Student: The target is an ATP-binding protein from Pasteurellaceae, possibly a single domain of it.

Target sequence: MFESTTNIFDKTNIDSAINYILQSDEYQFCVTGAHGIGKSYLLKQLKQIDDSSILIDVDLSNESWSSDIKKAIRDITTGQQNAHYLLLDLSMNPFYSDGIYEKYIYPFAKMCKKLGCKLVITLYPSELNLGQPKVSSVFDIINLSKIEDTQEVQDISLIL

Starting binder: MTDREEIAKIFEEADRALEEVERYVRDNAASGGEYGGLTPEELQEVIDDIDMEELRKIAEVMERQ

Predicted complex (target, then binder):
């Protein structure tokens, strides 16, 4: 588990989180933190480091978000792409509603792992308790927000 | 049937479903409005459901291994 010591954009902190992802034996990561903390920037940096990776903006304002995911998975499963990372930026994501994590995200993560592809998603801290089981218990959490003094916030991060 | 063959059939089913939606919209544009009587949001929801159901089915096939 990676935990940050700042609540503002910090490139050194993001670079450390990237190195953690690159060296980890885990296959499914959730980058979390407040708006503007650098979640999207982290994904873009990973894409620059590993050009084989596929970065998708999974956002309701992106009219092609679902077809982008479908194309990526078809390319990986048919061998047309040998992607090391699938990077899903879930800003304003369509999966906020009931049941979507169990129905789509979790089976998707298992599929990525079987294909040898690491999955990295981005969520706000309030979204870590979504799903059954919770996202925080399924994904390795990369917390870019600073550790708050309150036990409640830190406990949520550590459960991950 | 092999997992590869099952996945290929899942691709074909999803492609056909999307083609049927496109054909419905096209065939009904002259008589039923812009998107065959669907709002843009409703049409997008149908397309999203087809795409994501494909992924769910592929994931099920892979999980059985």
């Amino acid at each position: 588990m990676f935990e940050s010591t700042t609540n503002i954009f910090d490139k050194t902190n993001i670079d450390s989180a990237i190195n953690y992802i690159l060296q980890s034996d885990e296959y499914q990561f959730c980058v979390t933190g407040a708006h503007g903390i650098g979640k999207s920037y982290l994904l873009k940096q990973l894409k620059q480091i590993d050009d084989s990776s596929i970065l998708i903006d999974v956002d309701l304002s992106n009219e092609s978000w679902s077809s982008d995911i479908k194309k990526a998975i078809r390319d990986i499963t048919t061998g047309q792409q040998n992607a090391h990372y699938l990077l899903l930026d879930l800003s304003m994501n369509p999966f906020y509603s009931d049941g979507i994590y169990e129905k789509y995200i979790y089976p998707f993560a298992k599929m990525c792992k079987k294909l040898g592809c690491k999955l990295v998603i981005t969520l706000y801290p309030s979204e870590l308790n979504l799903g059954q089981p919770k996202v925080s218990s399924v994904f390795d959490i990369i917390n870019l927000s600073k550790i708050e003094d309150t036990q409640e916030v830190q406990d949520i991060s550590l459960i991950l | 049937m092999t997992d590869r063959e099952e996945i290929a059939k899942i691709f074909e089913e999803a492609d056909r479903a999307l083609e049927e939606v496109e054909r419905y919209v096209r065939d009904n544009a002259a008589s039923g409005g812009e998107y065959g009587g669907l709002t843009p949001e409703e049409l997008q929801e149908v397309i999203d459901d087809i795409d994501m159901e494909e992924l769910r089915k592929i994931a099920e096939v892979m999980e059985r291994q």

Tutor: All the structures and binding outcomes we discuss are inferred by computation, not observed in experiments.

Student: How does the mutant with p.Glu54Thr, in the binder's second helix, compare with the start?

Tutor: It is strongly favored by the calculation and becomes the current lead. Glu54 lay against the target's Lys70 and formed a salt bridge with its Arg74. Threonine keeps only the Lys70 contact, but the binder's first helix settles differently: Ile7 reaches target Thr77, and Phe11 gains target Lys70 and Ile73 while losing Thr78 and a backbone hydrogen bond to Arg74. Binder Ile58 also leaves target Met111. The shorter side chain may give Phe11 room for nonpolar packing worth more than the salt bridge.

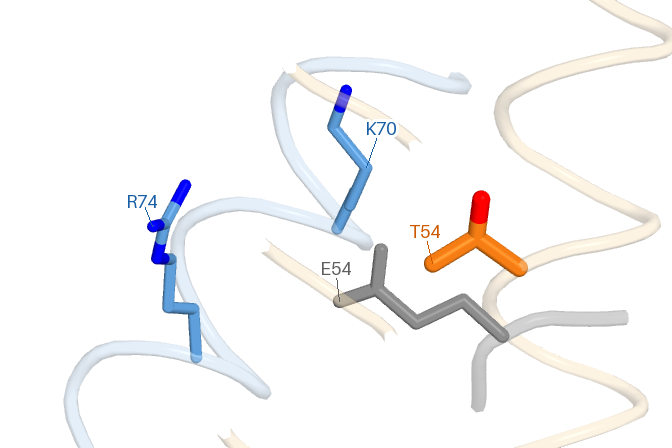
The p.Glu54Thr edit beside target Lys70 and Arg74, with the old side chain gray, the new one orange and target residues blue. Dashes in these pictures mark polar contacts in a single prediction; some don't hold up in repeat predictions, and the text doesn't count them.

Student: What about p.Asp15Glu, in the first helix?

Tutor: The calculation strongly disfavors it. Both acids form a salt bridge with the target's Arg74, and glutamate is just one carbon longer. Binder Ile7 loses touch with target Thr77, but the contacts hardly explain so large a drop.

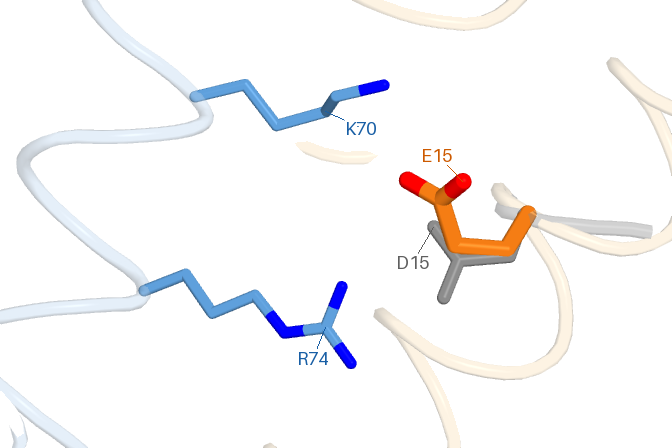
The p.Asp15Glu edit with target Lys70 and Arg74.

Student: And p.Ile7Gln together with p.Ala59Phe, one in each helix?

Tutor: That pair is heavily disfavored. In the current lead, Ile7 rests on the target's Thr77 and Ala59 on its Pro107, whereas the mutant cannot be placed reliably on the target. Glutamine makes a nonpolar contact polar, and phenylalanine puts a ring where a methyl group sat. Either could be responsible.

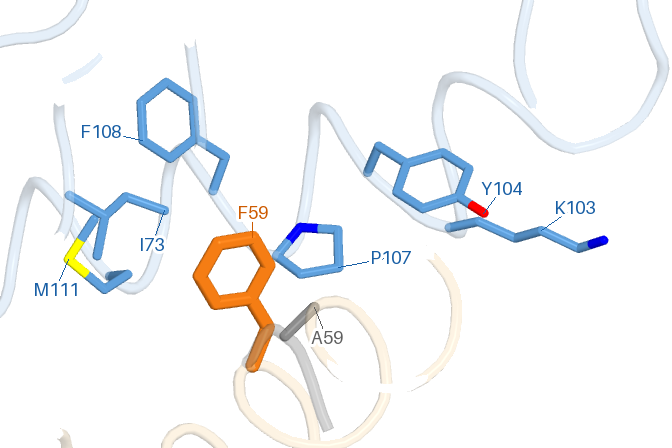
The p.Ala59Phe edit among target residues including Tyr104, Pro107, Phe108 and Met111.

Student: What happens with p.Leu55Met, in the second helix?

Tutor: It is disfavored by a wide margin. Leu55 nestles among the target's Ile69, Lys70, Ile73, Tyr104 and Phe108, while methionine meets only Ile73 and Pro107. The binder moves, and its Gln44 and Asp48 lose hydrogen bonds to target Glu63 and Ser66, though Asp48 finds a salt bridge with target Lys103. A slender, flexible chain may fill this hydrophobic pocket less well than branched leucine.

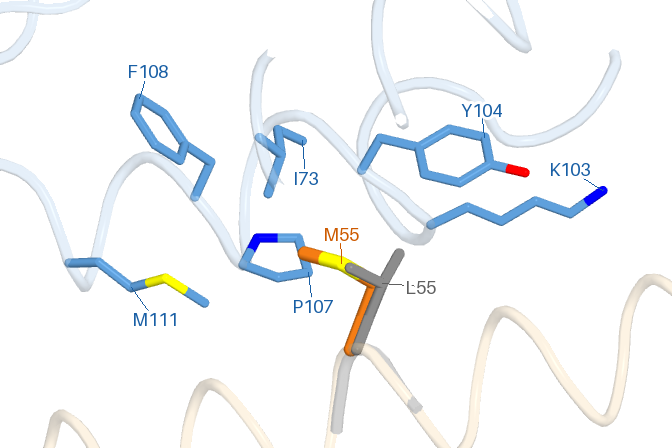
The p.Leu55Met edit near target Ile73, Tyr104, Pro107 and Phe108, with the old binder laid onto the new pose.

Student: Further along that helix, how do p.Ile58Met and p.Ala59Leu do together?

Tutor: The calculation disfavors them. Ile58 only grazed the target's Ile73, and methionine leans on it fully. Leu59 keeps alanine's contact with target Pro107 and adds Tyr104 and Phe108. Meanwhile, binder Ile7 comes away from target Thr77. Added bulk here may disturb the fit elsewhere, though we cannot tell which edit matters.

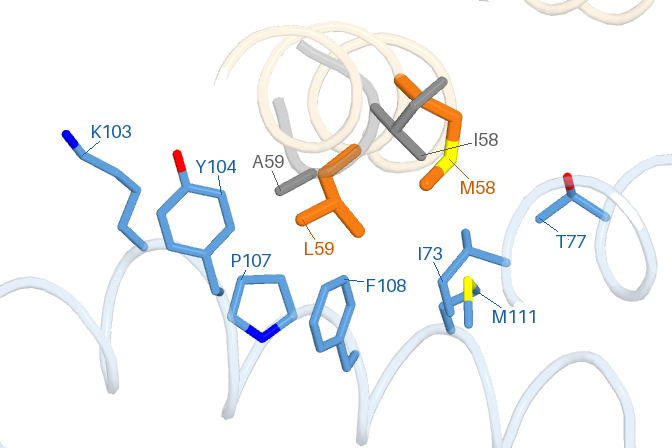
The p.Ile58Met and p.Ala59Leu edits with target Ile73, Tyr104, Pro107 and Phe108.

Student: Back at position 55, what does p.Leu55Phe do?

Tutor: It comes out about level, so the current lead keeps leucine. The ring retains the target's Tyr104 and Phe108 but trades Ile69, Lys70 and Ile73 for Pro107 and Met111. The binder slides, taking its Phe11 off target Lys70 and Ile73 and bringing its Arg4 to target Thr78 and Gly79. Methionine moved the binder too, so movement alone does not decide the outcome. Perhaps the broad ring buries enough surface to compensate.

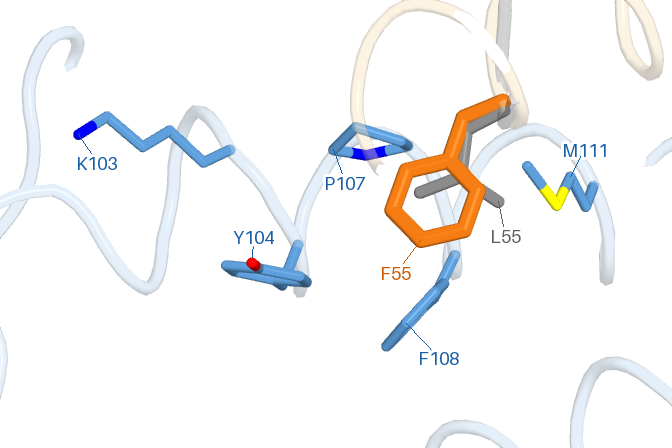
The p.Leu55Phe edit with target Tyr104, Pro107, Phe108 and Met111, with the old binder laid onto the new pose.

Student: How about p.Phe11Arg, in the first helix?

Tutor: This mutant is strongly disfavored, and the prediction finds no dependable way to dock it. Phe11 covers the target's Ile73 and lies against its Lys70 and Arg74, whose long carbon stems can cradle a ring. Arginine probably gives up that packing while bringing positive charge between two positive neighbors.

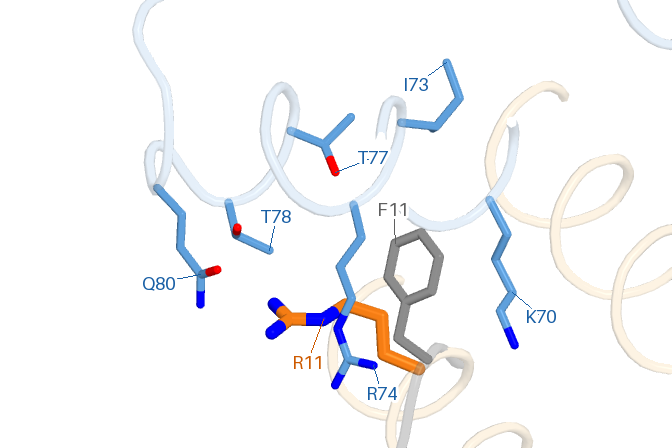
The p.Phe11Arg edit near target Lys70, Ile73 and Arg74, with the mutant laid onto the earlier design's pose.

Student: And p.Phe11His, a different ring?

Tutor: Again the calculation is firmly against it. Histidine still touches the target's Arg74 and makes a hydrogen bond to Thr77, but lets go of Lys70 and Ile73. The binder repositions, and its Asp48 and Asp51 lose their hydrogen bonds to target Ser66. A smaller, polar ring seems a poor substitute for a large hydrophobic one.

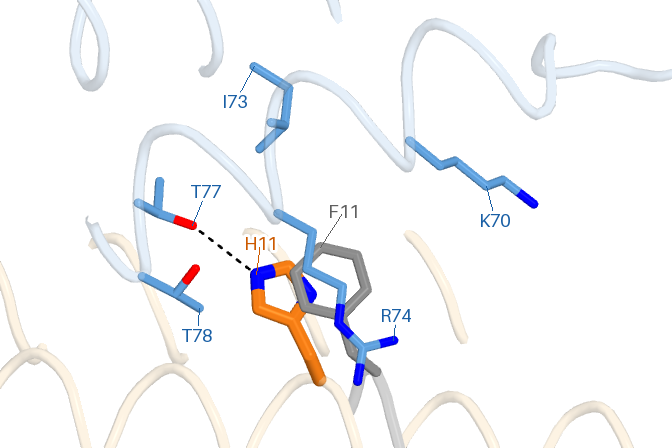
The p.Phe11His edit with target Lys70, Ile73, Arg74 and Thr77.

Student: What of p.Glu12Lys in the first helix, with p.Arg56Ser in the second?

Tutor: The combination is disfavored. Glu12 was only just in reach of the target's Arg74, and lysine finds no lasting partner. Arg56 lay against target Tyr104, whereas little serine merely brushes Lys103. The cost could come from reversing a charge near Arg74, from uncovering the tyrosine, or both.

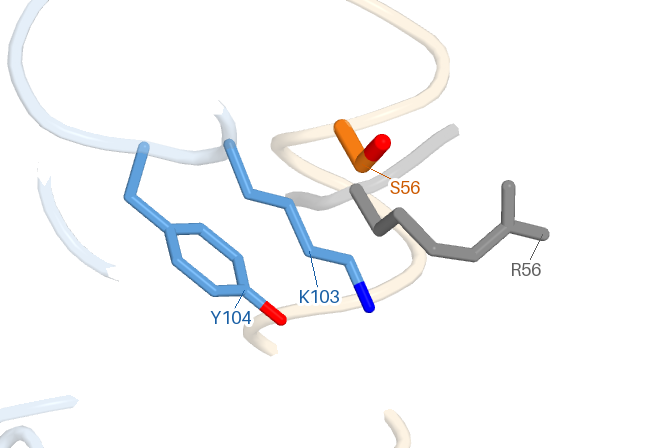
The p.Arg56Ser edit with target Lys103 and Tyr104.

Student: What does the calculation make of p.Asp15Pro?

Tutor: It disfavors it sharply and yields no trustworthy complex. Proline has no charge to replace Asp15's salt bridge with the target's Arg74. It also lacks the backbone NH that a helix uses for hydrogen bonding, so it may distort the binder's first helix.

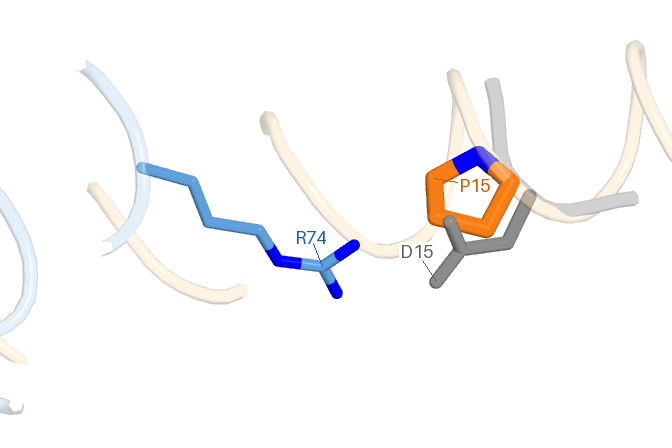
The p.Asp15Pro edit near target Arg74, with the mutant laid onto the earlier design's pose.

Student: And p.Ile7Met, earlier in that helix?

Tutor: This one is favored, and Met7 joins Thr54 in the current lead. Like isoleucine, methionine rests against the target's Thr77. Its longer, unbranched chain may reach more comfortably, and methionine generally suits helices, but the unchanged contacts do not reveal the reason.

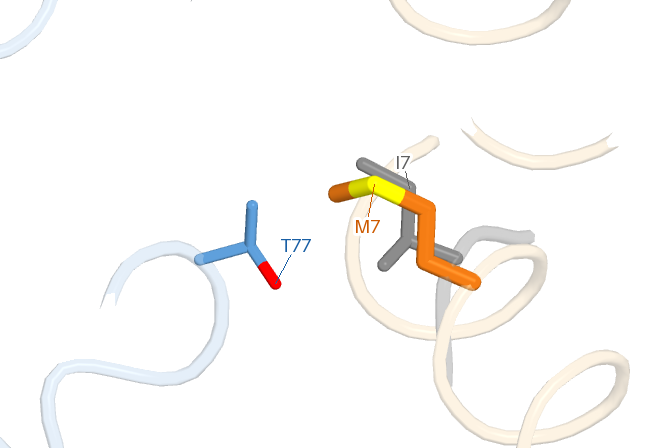
The p.Ile7Met edit with target Thr77.

Student: How does p.Asp51Leu fare, in the second helix?

Tutor: It is heavily disfavored, leaving the binder's placement uncertain. Asp51 sits snugly at a helical stretch of the target, with hydrogen bonds to Ser66 and the backbone of Ser67, and a salt bridge to Lys70. Leucine is similar in shape but can make none of those bonds, which probably removes an anchor.

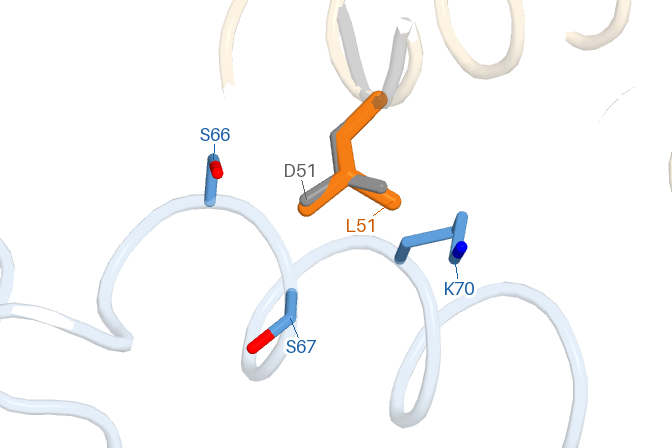
The p.Asp51Leu edit near target Ser66, Ser67 and Lys70, with the mutant laid onto the earlier design's pose.

Student: What if p.Asp15Glu is combined with p.Asp48Val, in the second helix?

Tutor: The calculation favors the pair, and both edits enter the current lead. Glu15 preserves the salt bridge to the target's Arg74. Val48 stays against target Trp65 and Ser66, giving up aspartate's hydrogen bond to the serine. Binder Ile58 and Ala59 now reach target Met111, and binder Arg56 reaches Lys103, while binder Met52 loses a backbone hydrogen bond to target Tyr104 and binder Leu55 leaves that tyrosine.

A nonpolar side chain plausibly suits the tryptophan, but valine is never tested alone. Glu15 by itself was strongly disfavored before Met7 arrived, so its effect may depend on the rest of the binder.

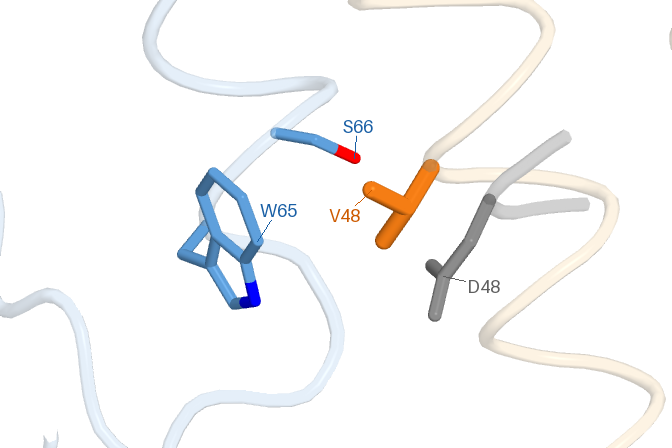
The p.Asp48Val edit with target Trp65 and Ser66.

Student: One helical turn earlier, what about p.Gln44Thr?

Tutor: The calculation is essentially indifferent, and Gln44 stays. In the current lead, glutamine only skims the target's Trp65 and its loop residues Asn62 and Glu63. The shorter threonine has no consistent contact, which suggests this edge contributes little.

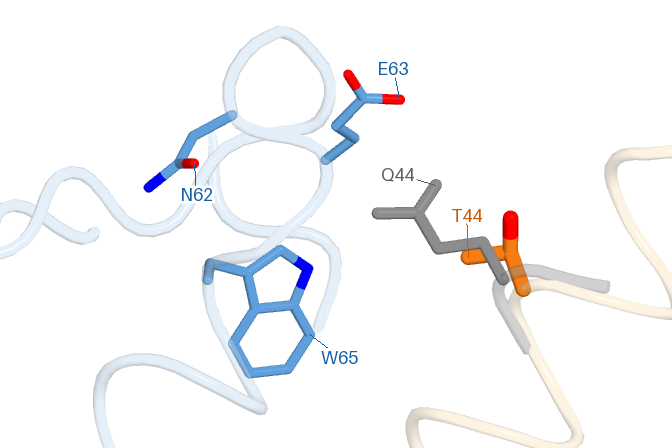
The p.Gln44Thr edit with target Asn62, Glu63 and Trp65.

Student: Target Lys70 and Arg74 are positive. How does p.Phe11Glu do beside them?

Tutor: It is strongly disfavored. Glutamate scarcely reaches either one and loses the ring's contact with target Ile73. Binder Met7 leaves target Thr77, binder Leu55 leaves Phe108, and binder Glu15 loses its salt bridge to Arg74, though a new one links binder Glu63 to target Lys110. As with arginine and histidine, the likely problem is lost hydrophobic packing, which a complementary charge does not replace.

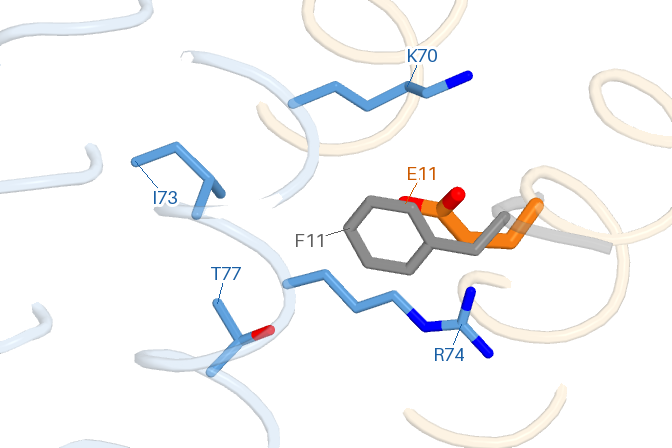
The p.Phe11Glu edit with target Lys70, Ile73, Arg74 and Thr77.

Student: And p.Ile58Lys, in the second helix?

Tutor: The calculation disfavors it by a large margin and settles on no credible arrangement. Ile58 lies against the target's Met111. Lysine would put a charge on that hydrophobic surface, near target Lys70 and Arg74, so burial and repulsion may both count against it.

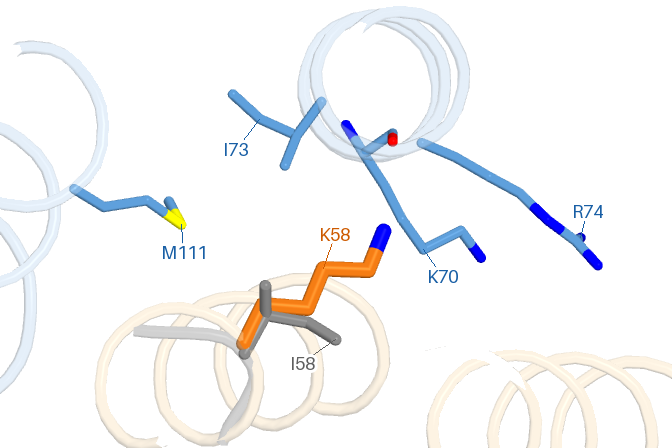
The p.Ile58Lys edit near target Lys70, Ile73, Arg74 and Met111, with the mutant laid onto the earlier design's pose.

Student: What does p.Val48Ile change?

Tutor: It is neither favored nor disfavored, so valine remains. Both branched side chains touch the target's Trp65 and Ser66, and the extra carbon apparently adds little.

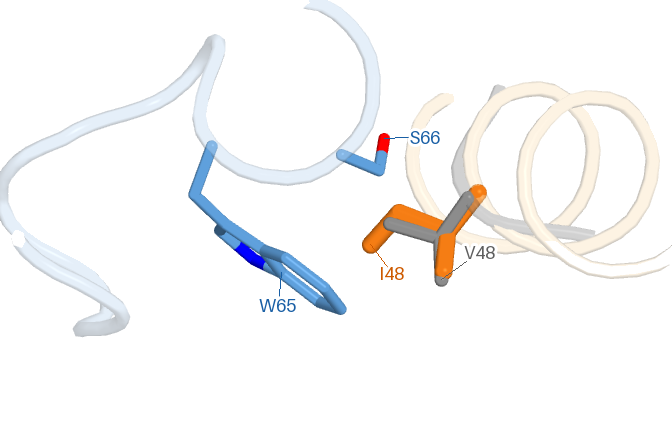
The p.Val48Ile edit with target Trp65 and Ser66.

Student: And p.Met7Phe?

Tutor: That is roughly a tie, and the current lead keeps Met7. The ring meets the target's Thr77 just as methionine does, so this spot seems to accept large nonpolar side chains of different shapes.

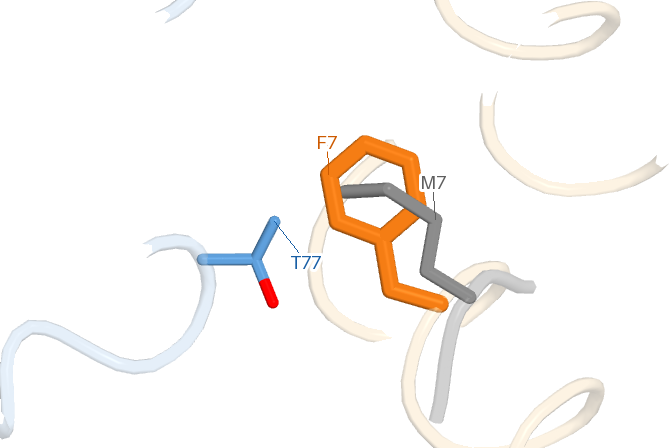
The p.Met7Phe edit with target Thr77.

Student: How does p.Glu15Met turn out?

Tutor: It is strongly disfavored, with no convincing docked structure. Methionine has about glutamate's reach but cannot form its salt bridge with the target's Arg74. Proline also removed the acid and fared similarly. Since methionine is comfortable in a helix, the missing charge is the likelier cause here.

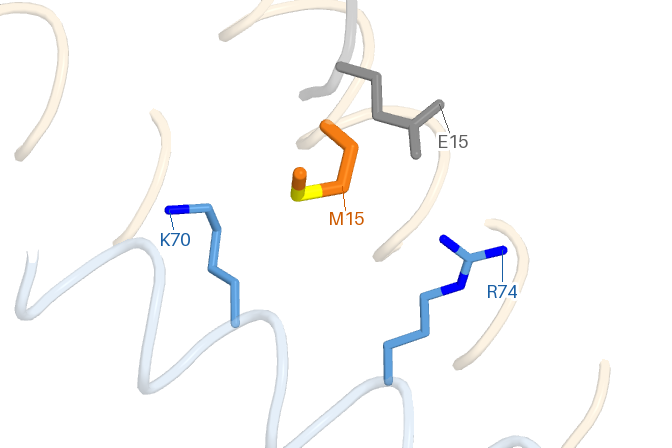
The p.Glu15Met edit near target Lys70 and Arg74, with the mutant laid onto the earlier design's pose.

Student: Which design is best overall?

Tutor: The one carrying p.Ile7Met, p.Asp15Glu, p.Asp48Val and p.Glu54Thr. The calculation strongly favors it over the start and predicts its interface with confidence.

Final binder: MTDREEMAKIFEEAERALEEVERYVRDNAASGGEYGGLTPEELQEVIVDIDMETLRKIAEVMERQ

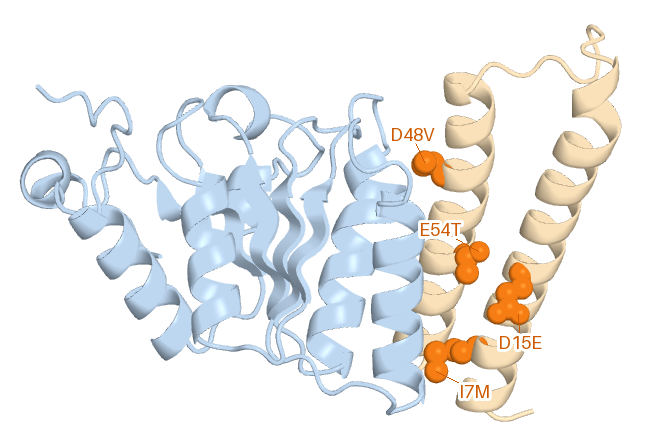
The whole final complex, with the target pale blue, the binder pale orange and side chains that differ from the start as orange spheres.

Student: So what does this target want from a binder?

Tutor: The predictions favor a hydrophobic center with well-placed acids around it. The binder's Phe11 covers target Lys70, Ile73 and Arg74, and its Leu55 sits among target Ile69, Ile73 and Phe108, with phenylalanine a comparable alternative. Binder Ile58 and Ala59 cover target Met111 and Pro107. Binder Met52 and Met62 extend the nonpolar surface, though neither is varied.

For the acids, they favor binder Asp51 against target Ser66, Ser67 and Lys70, and a carboxylate at binder position 15 facing target Arg74, where the better length seems to depend on context. At binder position 54, small threonine beats glutamate despite the lost salt bridge. Methionine or phenylalanine suits binder position 7 beside target Thr77, and valine or isoleucine serves at binder position 48 beside target Trp65.

In the binder, the predictions argue against polar or charged residues at 11, lysine at 58, methionine at 55, and removing the acid at 15 or 51. Enlarging Ala59 and shortening Arg56 also look risky, although each appears only alongside another edit.